The target was a transcriptional regulator from Demequina lutea.

Target sequence, possibly a single domain of the protein: MGILTVTHQARRADFTYLRDALGLTAGNLSQHLTVLEDAGLITVEKGYEGKRARTWVQLTRDGKQALRDEIATLKSLIGTIDGA

Starting antibody Fv, with heavy and light chains each numbered sequentially: VH: QVQLQQSDAELVKPGASVKISCKASGYTFTDHKIHWAKQKPEQGLEWIGYIFPRNGDTKYNEKFKGKATLTADKSSSTAYMQLNSLTSEDSAVYFCKRNGKKHWGQGTTLTVSS VL: DIQMTQSPASLSVSVGETVTITCRASENVGKGLAWYQQKQGKSPQLLVYAVSRRIDGVPSRFSGSGSGTQYSLKINSLQSEDFGSYYCQHLNNGTRTFGGGTRLEIK

Predicted complex (target, then binder):
Amino acid sequence: MGILTVTHQARRADFTYLRDALGLTAGNLSQHLTVLEDAGLITVEKGYEGKRARTWVQLTRDGKQALRDEIATLKSLIGTIDGA
Amino acid sequence: QVQLQQSDAELVKPGASVKISCKASGYTFTDHKIHWAKQKPEQGLEWIGYIFPRNGDTKYNEKFKGKATLTADKSSSTAYMQLNSLTSEDSAVYFCKRNGKKHWGQGTTLTVSS
Amino acid sequence: DIQMTQSPASLSVSVGETVTITCRASENVGKGLAWYQQKQGKSPQLLVYAVSRRIDGVPSRFSGSGSGTQYSLKINSLQSEDFGSYYCQHLNNGTRTFGGGTRLEIK
């Protein structure tokens, strides 16, 4: 949820930004990104900003759908709790 | 509908090289990495590596460095895996896959025999 | 190198039964744990990622759980289409390691 949300808001996020925004270690974030990419929810691309190596993360169509589905589920749960 | 169509089964001699193809359709080829895996009946699955067609980036399982070379041709939407210096230990079914639930090729059987 | 020890190696069960397949890692693998299903003669398919997250379209009778070094896949009320082989997989940026597999057969 956190990685998909932050990446969606930024449209495209680099690794350092995600690490700092989410308060994760580099190793922990790297594993989460690998898991999400293998599941088809994000793409991870290495590139450069000037001479500095950068790692970029972006949601796929499936990733955007997964985020929408999670938001819809949370809204439904909140509505159920309010009605109860 | 995403499809990954692999080349036909190969029967080759020890010491030769083979190049297995994986033609992608139903999505934008440059948007997703293509992974390769090896499966022997008695040993299960092994990850070989991936290529990202957009920029040519590769990553290899250390066990397969020097054995496998991954390439991609954007114009034909085809990924390739070359296996060098073949031995009987390379006899297996090889799969390409895209990230996601079910985006696997049908498999290519490689038989290395004298 | 992380070893993934999967058990049982094979299991004979009837439709309607509940099964649990386990996967033990040689060290803590965190959320880097996935489960694949492979039916005979077919390619593998991803069922579960991040330990417990079902991929879209996977029935709720499949549930993954675990932490640290001990992980399991539970299949409630087994259906005839569930027979085949199951593999756990550890993954991180540098490696992807499959367990040895569990063959689930009709009793």

All structures and effects described here came from computation, and none was measured by experiment.

## Variant 1: heavy R54P and G100R, light A50S and R96E

Heavy R54P, heavy G100R, light A50S and light R96E together had a strongly negative predicted effect relative to the starting design, which remained the incumbent. Before the swaps, heavy R54 in CDR-H2 formed a salt bridge with target E45, and light R96 in CDR-L3 formed one with target D38. Heavy G100 in CDR-H3 shared a backbone hydrogen bond with that same aspartate, while light A50 in CDR-L2 just grazed target V35.

The variant could not be placed reliably on the target, so its contacts were unknown. Proline removed a charge that complemented target E45, and glutamate put a negative charge where a positive one had faced target D38. Either was a plausible liability, but the loss could not be assigned to any single swap.

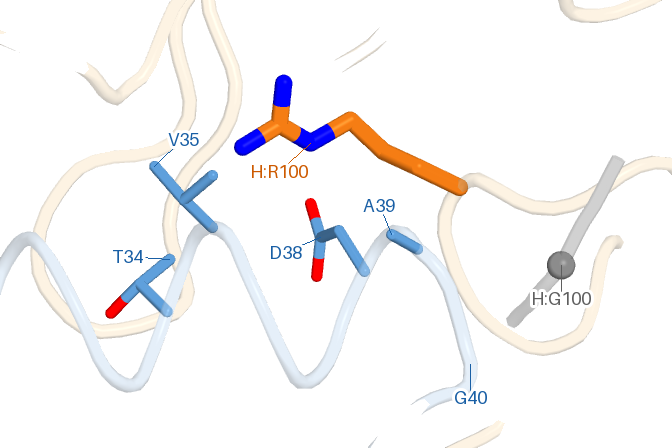
Heavy G100R is overlaid on the earlier design's pose, with the old residue in gray, the new side chain in orange and target T34, V35, D38, A39 and G40 in blue. In every panel, a dashed line is a polar contact in that particular model; some don't hold up in repeat predictions, and the text doesn't count them.

## Variant 2: heavy N99H

The predicted effect of heavy N99H, in CDR-H3, was large and negative. The asparagine had hydrogen-bonded to the backbone of target E37 and rested against target E37 and D38. With histidine, no dependable binding mode emerged. Histidine can also form hydrogen bonds, but its ring is bulkier than an amide and holds its polar atoms differently. A backbone partner has little freedom to adjust, so the geometry probably suited the smaller residue.

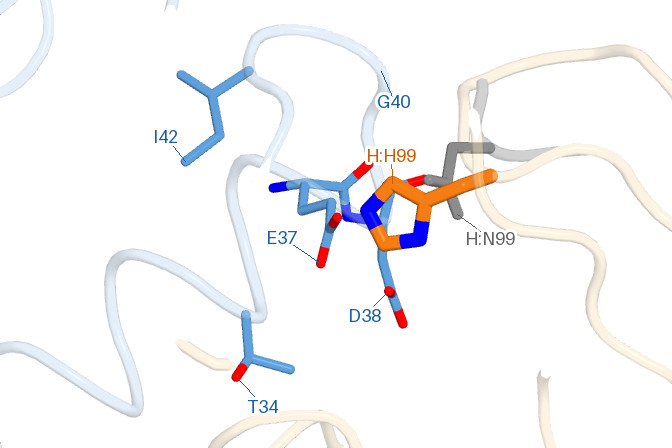
Heavy N99H is shown on the earlier design's pose beside target T34, E37, D38, G40 and I42.

## Variant 3: light N93G

Light N93G, in CDR-L3, was about neutral in its predicted effect and was not kept. Light N93 had hydrogen-bonded through its backbone to target T34, which the glycine only brushed. Elsewhere, heavy H32 lost its packing with target T60, heavy F52 lost its packing with target E45, and heavy K33 lost its hydrogen bond to the backbone of target V44. That these contacts could go at no clear cost suggested that they contributed little.

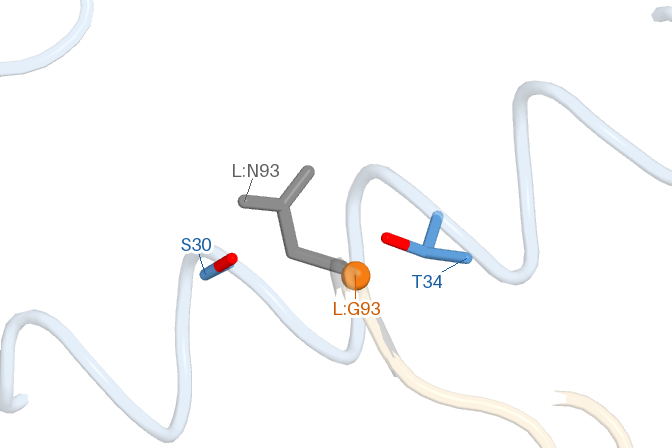
Light N93G appears next to target S30 and T34.

## Variant 4: heavy G100L

Heavy G100L produced a sharply negative predicted effect. The glycine had lain close enough to target D38 for their backbones to hydrogen-bond, whereas the leucine variant had no trustworthy placement. Lacking a side chain, glycine permits close approaches and backbone angles that other residues resist. A need for either property would fit both this result and variant 1, which included arginine here.

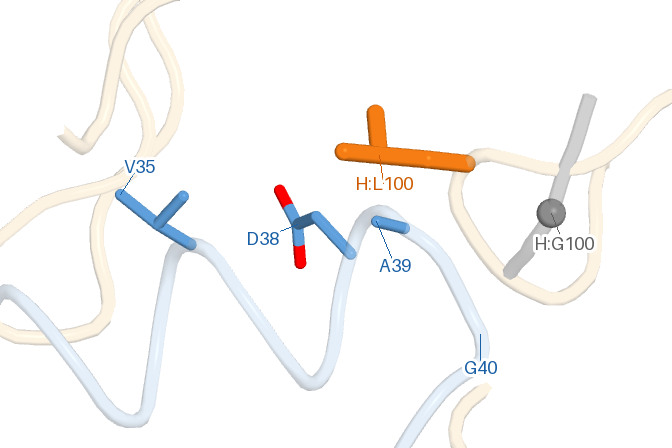
Heavy G100L is superimposed on the earlier design's pose near target V35, D38, A39 and G40.

## Variant 5: light I55M

Light I55M, in CDR-L2, had a positive predicted effect, and this variant became the incumbent. Both isoleucine and methionine packed against target A39. The unbranched, more flexible methionine may have settled more easily against the alanine's methyl group, though the contacts themselves did not explain the gain. The heavy-chain contacts with target T60, V44 and E45 that had disappeared in variant 3 disappeared here too, again suggesting that they were dispensable.

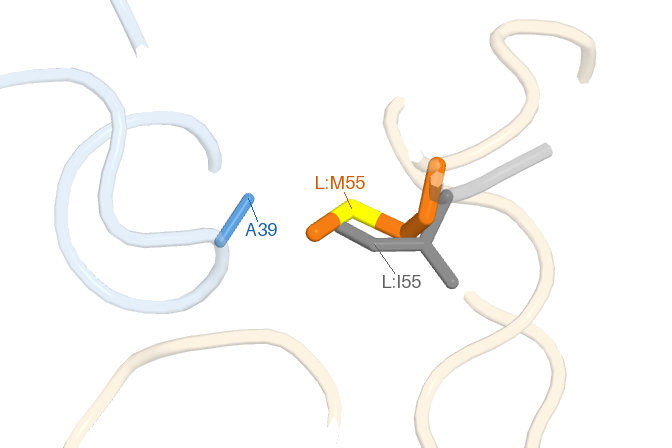
Light I55M is drawn with target A39.

## Variant 6: light G32S, Y49R, M55L and N92L

For the light-chain swaps G32S, Y49R, M55L and N92L, the combined predicted effect was strongly negative. In the incumbent, the framework residue light Y49 lay across target V35, A39 and L41, and light M55 also met target A39. Light G32 in CDR-L1 skimmed target Q31 and V35, while light N92 in CDR-L3 skimmed target Q31 and T34.

The new complex was too uncertain to interpret. Trading an aromatic ring for a charged arginine over a hydrophobic patch could have been costly, since a charge is hard to bury without a partner. That swap was not tested alone, however.

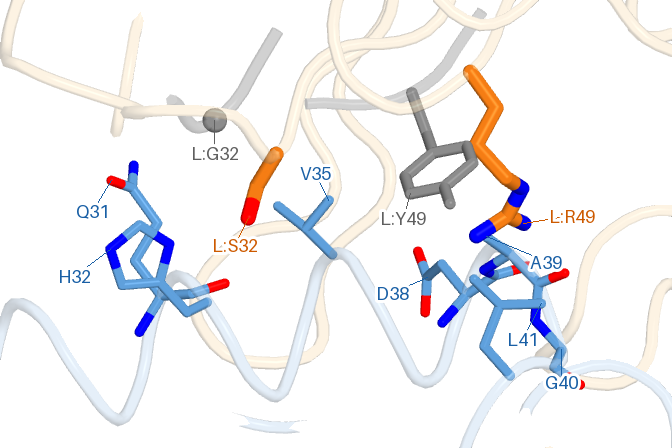
Light Y49R and G32S are laid onto the earlier design's pose, with target Q31, H32, V35, A39 and L41 among the residues drawn.

## Variant 7: light G32L

On its own, light G32L had a negative predicted effect, and the incumbent stood. Where glycine had made only glancing contact with target Q31 and V35, leucine packed against target Q31 and T34. Heavy H32 regained target T60, heavy R98 formed a salt bridge with target D62, and light A50 settled against target V35.

In exchange, light V29 lost its backbone hydrogen bond to target Q31, light K31 its packing with target H32, and light Y49 its packing with target L41. The added bulk may have displaced neighbors whose contacts were worth more than the new ones.

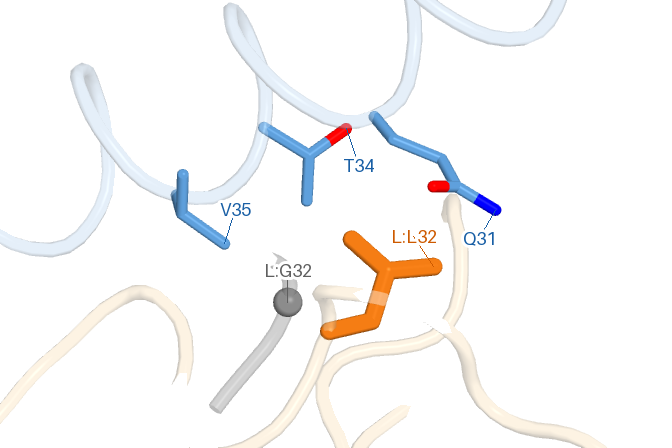
Light G32L is seen alongside target Q31, T34 and V35.

## Variant 8: light K31L, G32A, R53Y and N92H

A large negative predicted effect followed from the light-chain swaps K31L, G32A, R53Y and N92H. Light K31 in CDR-L1 had leaned on target H32, while light R53 in CDR-L2 had packed against target M1 and formed a salt bridge with target E70. Light G32 and N92 had been only marginally in contact, around target Q31.

No reliable arrangement was found for the variant. Tyrosine could not replace the charge that paired with target E70, which offered one possible reason, but the other swaps could also have been responsible.

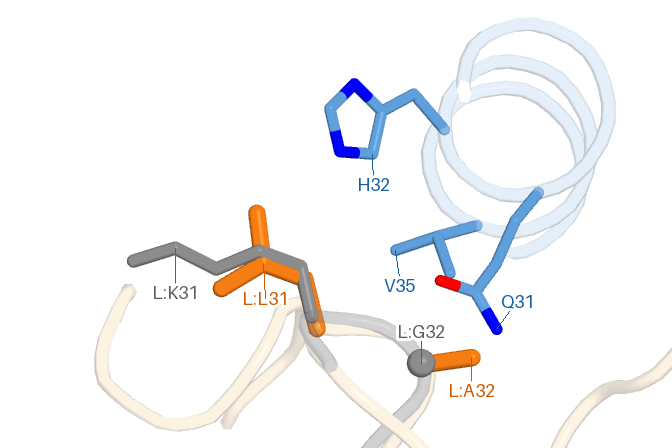
Light K31L and G32A are shown with target Q31, H32 and V35.

## Variant 9: light N93K

With light N93K, the predicted effect was essentially nil, so the asparagine stayed. The backbone hydrogen bond to target T34 gave way to faint contact between the lysine and target S30 and T34, while light K31 gained a backbone hydrogen bond to target Q31. Since residues as different as glycine and lysine both made little difference, the side chain at light 93 appeared to matter little.

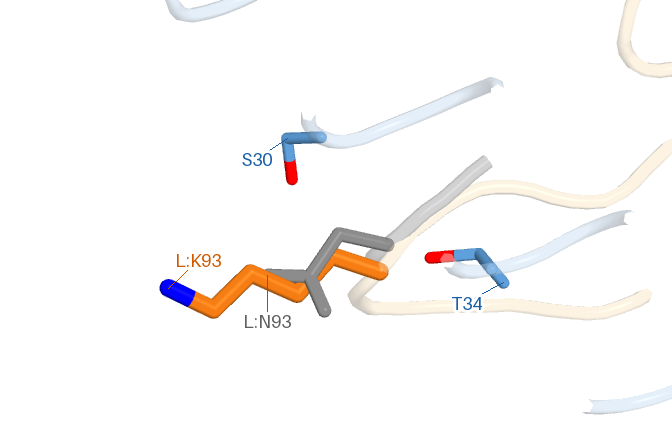
Light N93K is pictured near target S30 and T34.

## Variant 10: light L91Y

Light L91Y, in CDR-L3, was strongly negative in its predicted effect. The leucine had nestled against target T34, V35 and D38, with its backbone hydrogen-bonded to target Q31. The tyrosine variant could not be positioned with confidence. Those target residues lie along one face of a helix, and a longer, rigid aromatic side chain probably did not fit the space against it.

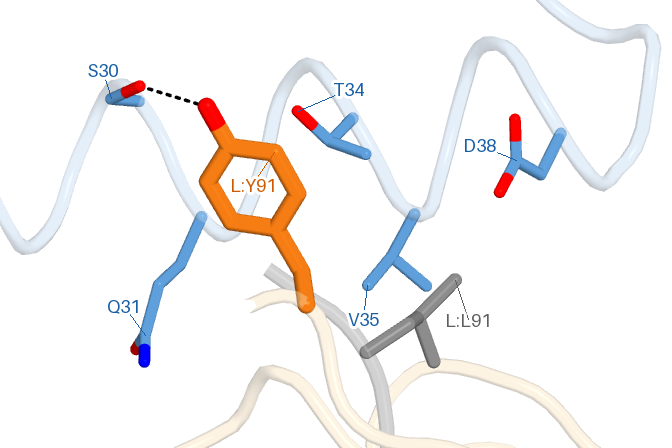
Light L91Y is displayed with target S30, Q31, T34, V35 and D38.

## Variant 11: heavy H32F and K101R, light K31I and G32L

Heavy H32F, heavy K101R, light K31I and light G32L together gave a positive predicted effect, and all four joined light M55 in the new incumbent. In CDR-H1, heavy H32 had only grazed target T43, whereas phenylalanine packed against target T60. Heavy 101 in CDR-H3 made no consistent target contact as either lysine or arginine.

Light I31 kept the lysine's contact with target H32 and added target Q31 and V35, while light L32 again packed against target Q31 and T34. Light A50 gained packing with target V35 as light L91 lost it, and light V29 lost its hydrogen bond to target Q31.

Light G32L had been unfavorable alone, so its companions either outweighed its cost or changed how it fitted. The adjacent isoleucine and leucine may have formed a nonpolar surface suited to the helix, but no variant isolated the source of the gain.

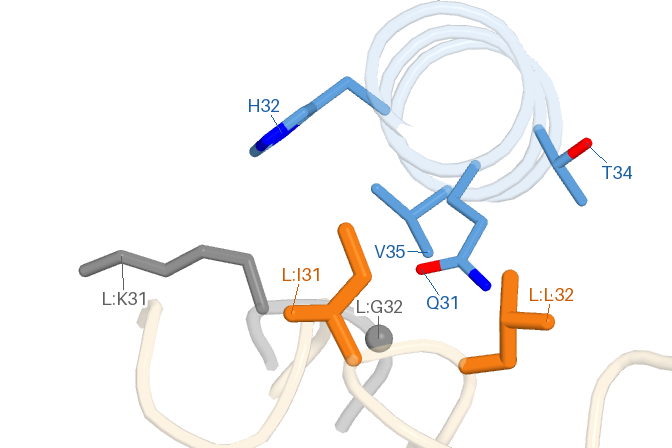
Light K31I and G32L are drawn beside target Q31, H32, T34 and V35.

## Variant 12: light L91Y in a different background

Applied to the new incumbent, light L91Y again had a large negative predicted effect. The leucine had by now packed only against target T34 and D38, yet tyrosine still left the complex without a credible arrangement. The same result in two backgrounds strengthened the inference that this site had too little room for the ring.

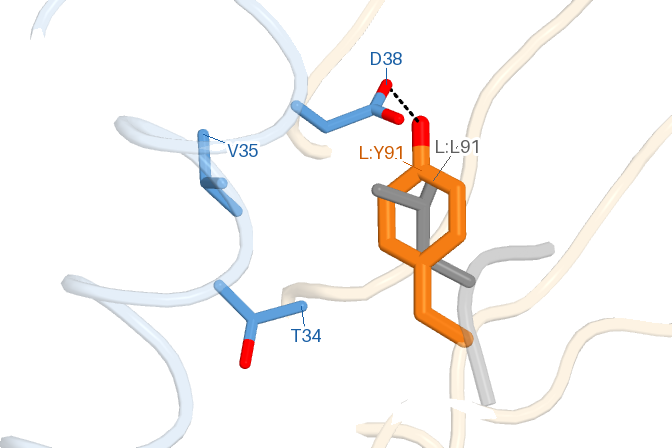
Light L91Y appears with target T34, V35 and D38.

## Variant 13: light L32F

The predicted effect of light L32F was steeply negative. Leucine had packed against target Q31 and T34, but phenylalanine lay against target Q31, H32 and V35, the surface that light I31 had covered. Light I31 lost its packing with target Q31 and V35, and light A50 also lost target V35.

New packing of heavy K33 with target E37, heavy R54 with target E45 and light L91 with target V35 did not compensate. The ring seemed to compete with its own neighbors for the same patch.

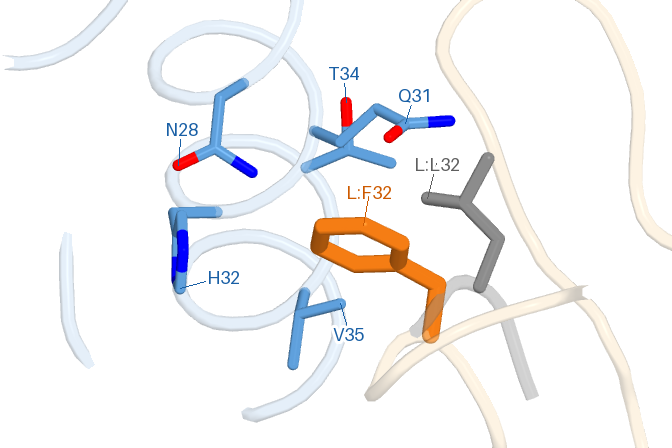
Light L32F is shown among target N28, Q31, H32, T34 and V35.

## Variant 14: heavy N99T, light I31S, L32Y and R96K

Combining heavy N99T with light I31S, L32Y and R96K had a strongly negative predicted effect. Heavy T99 still packed against target E37 and D38 but lacked the asparagine's hydrogen bond to the target backbone. Light S31 gave up the isoleucine's packing and scarcely reached target H32. Light Y32 shifted onto target Q31, H32 and V35, as phenylalanine had, and light A50 again lost target V35.

Light K96 preserved the salt bridge with target D38. Heavy D31 gained a backbone hydrogen bond to target T43, and heavy K33 gained packing with target E37 and a hydrogen bond to the backbone of target V44. The resemblance to variant 13 made the aromatic ring a suspect, though the losses at heavy 99 and light 31 could also have contributed.

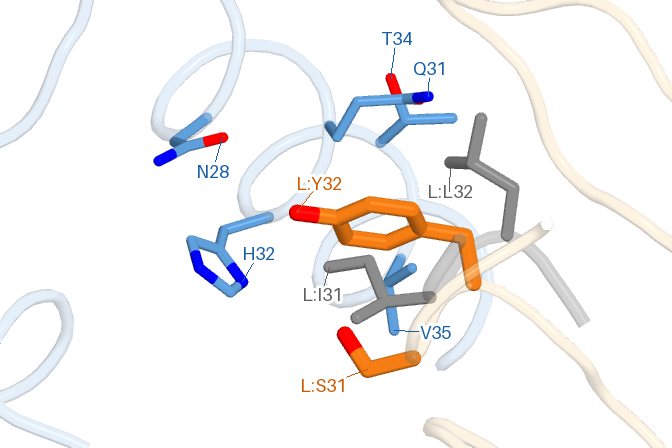
Light L32Y and I31S are pictured with target N28, Q31, H32, T34 and V35.

## Variant 15: light D56A

Light D56A, in CDR-L2, had a positive predicted effect and was carried forward. The aspartate had sat close to target D69, bringing like charges together, while the alanine made no persistent contact with the target. The gain therefore most likely came from relief of repulsion, showing how a swap can help without adding a contact.

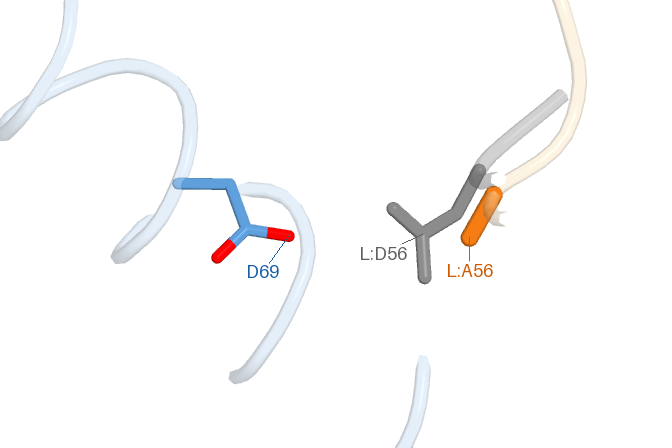
Light D56A is seen with target D69.

## The resulting design and the target's preferences

Variant 15 was the best design overall, carrying heavy H32F and K101R with light K31I, G32L, I55M and D56A. Their predicted effect relative to the start was large and positive, although the modelled interface carried only moderate confidence.

Final sequence: VH: QVQLQQSDAELVKPGASVKISCKASGYTFTDFKIHWAKQKPEQGLEWIGYIFPRNGDTKYNEKFKGKATLTADKSSSTAYMQLNSLTSEDSAVYFCKRNGRKHWGQGTTLTVSS VL: DIQMTQSPASLSVSVGETVTITCRASENVGILLAWYQQKQGKSPQLLVYAVSRRMAGVPSRFSGSGSGTQYSLKINSLQSEDFGSYYCQHLNNGTRTFGGGTRLEIK

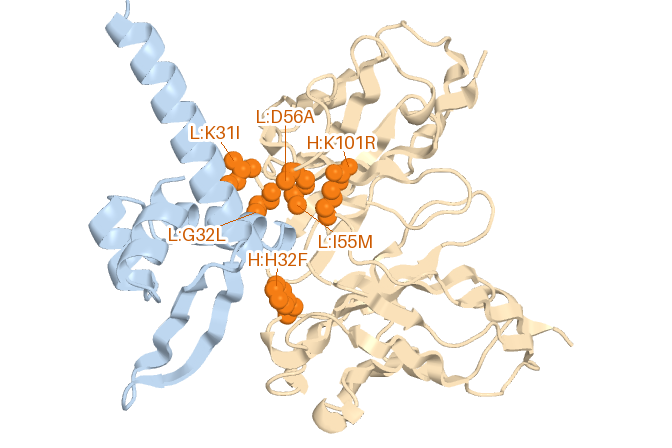
The whole final complex is shown with the target in pale blue, the binder in pale orange and the side chains that differ from the start as orange spheres.

The predictions favored closely fitted, largely nonpolar side chains along the target helix from Q31 to A39. Aliphatic residues at light 31, 32 and 91 covered target Q31, H32, T34 and D38, with light L32 favored only in combination with other swaps. Light L46, Y49, A50 and M55 covered the hydrophobic patch of target V35, A39 and L41, and methionine was preferred to isoleucine at light 55. Heavy F32 added packing against target T43 and T60.

Around the target's acidic residues, the favored designs kept positive partners: heavy K33 for target E37, light R96 for target D38, heavy R54 for target E45 and light R53 for target E70, although none was tested singly. They also kept a compact amide at heavy 99 and glycine at heavy 100, both hydrogen-bonded to the target backbone. Light 93 tolerated very different residues.

What the predictions disfavored was extra bulk at heavy 99 and 100, aromatic rings at light 32, tyrosine at light 91, and a negative charge at light 56 beside target D69.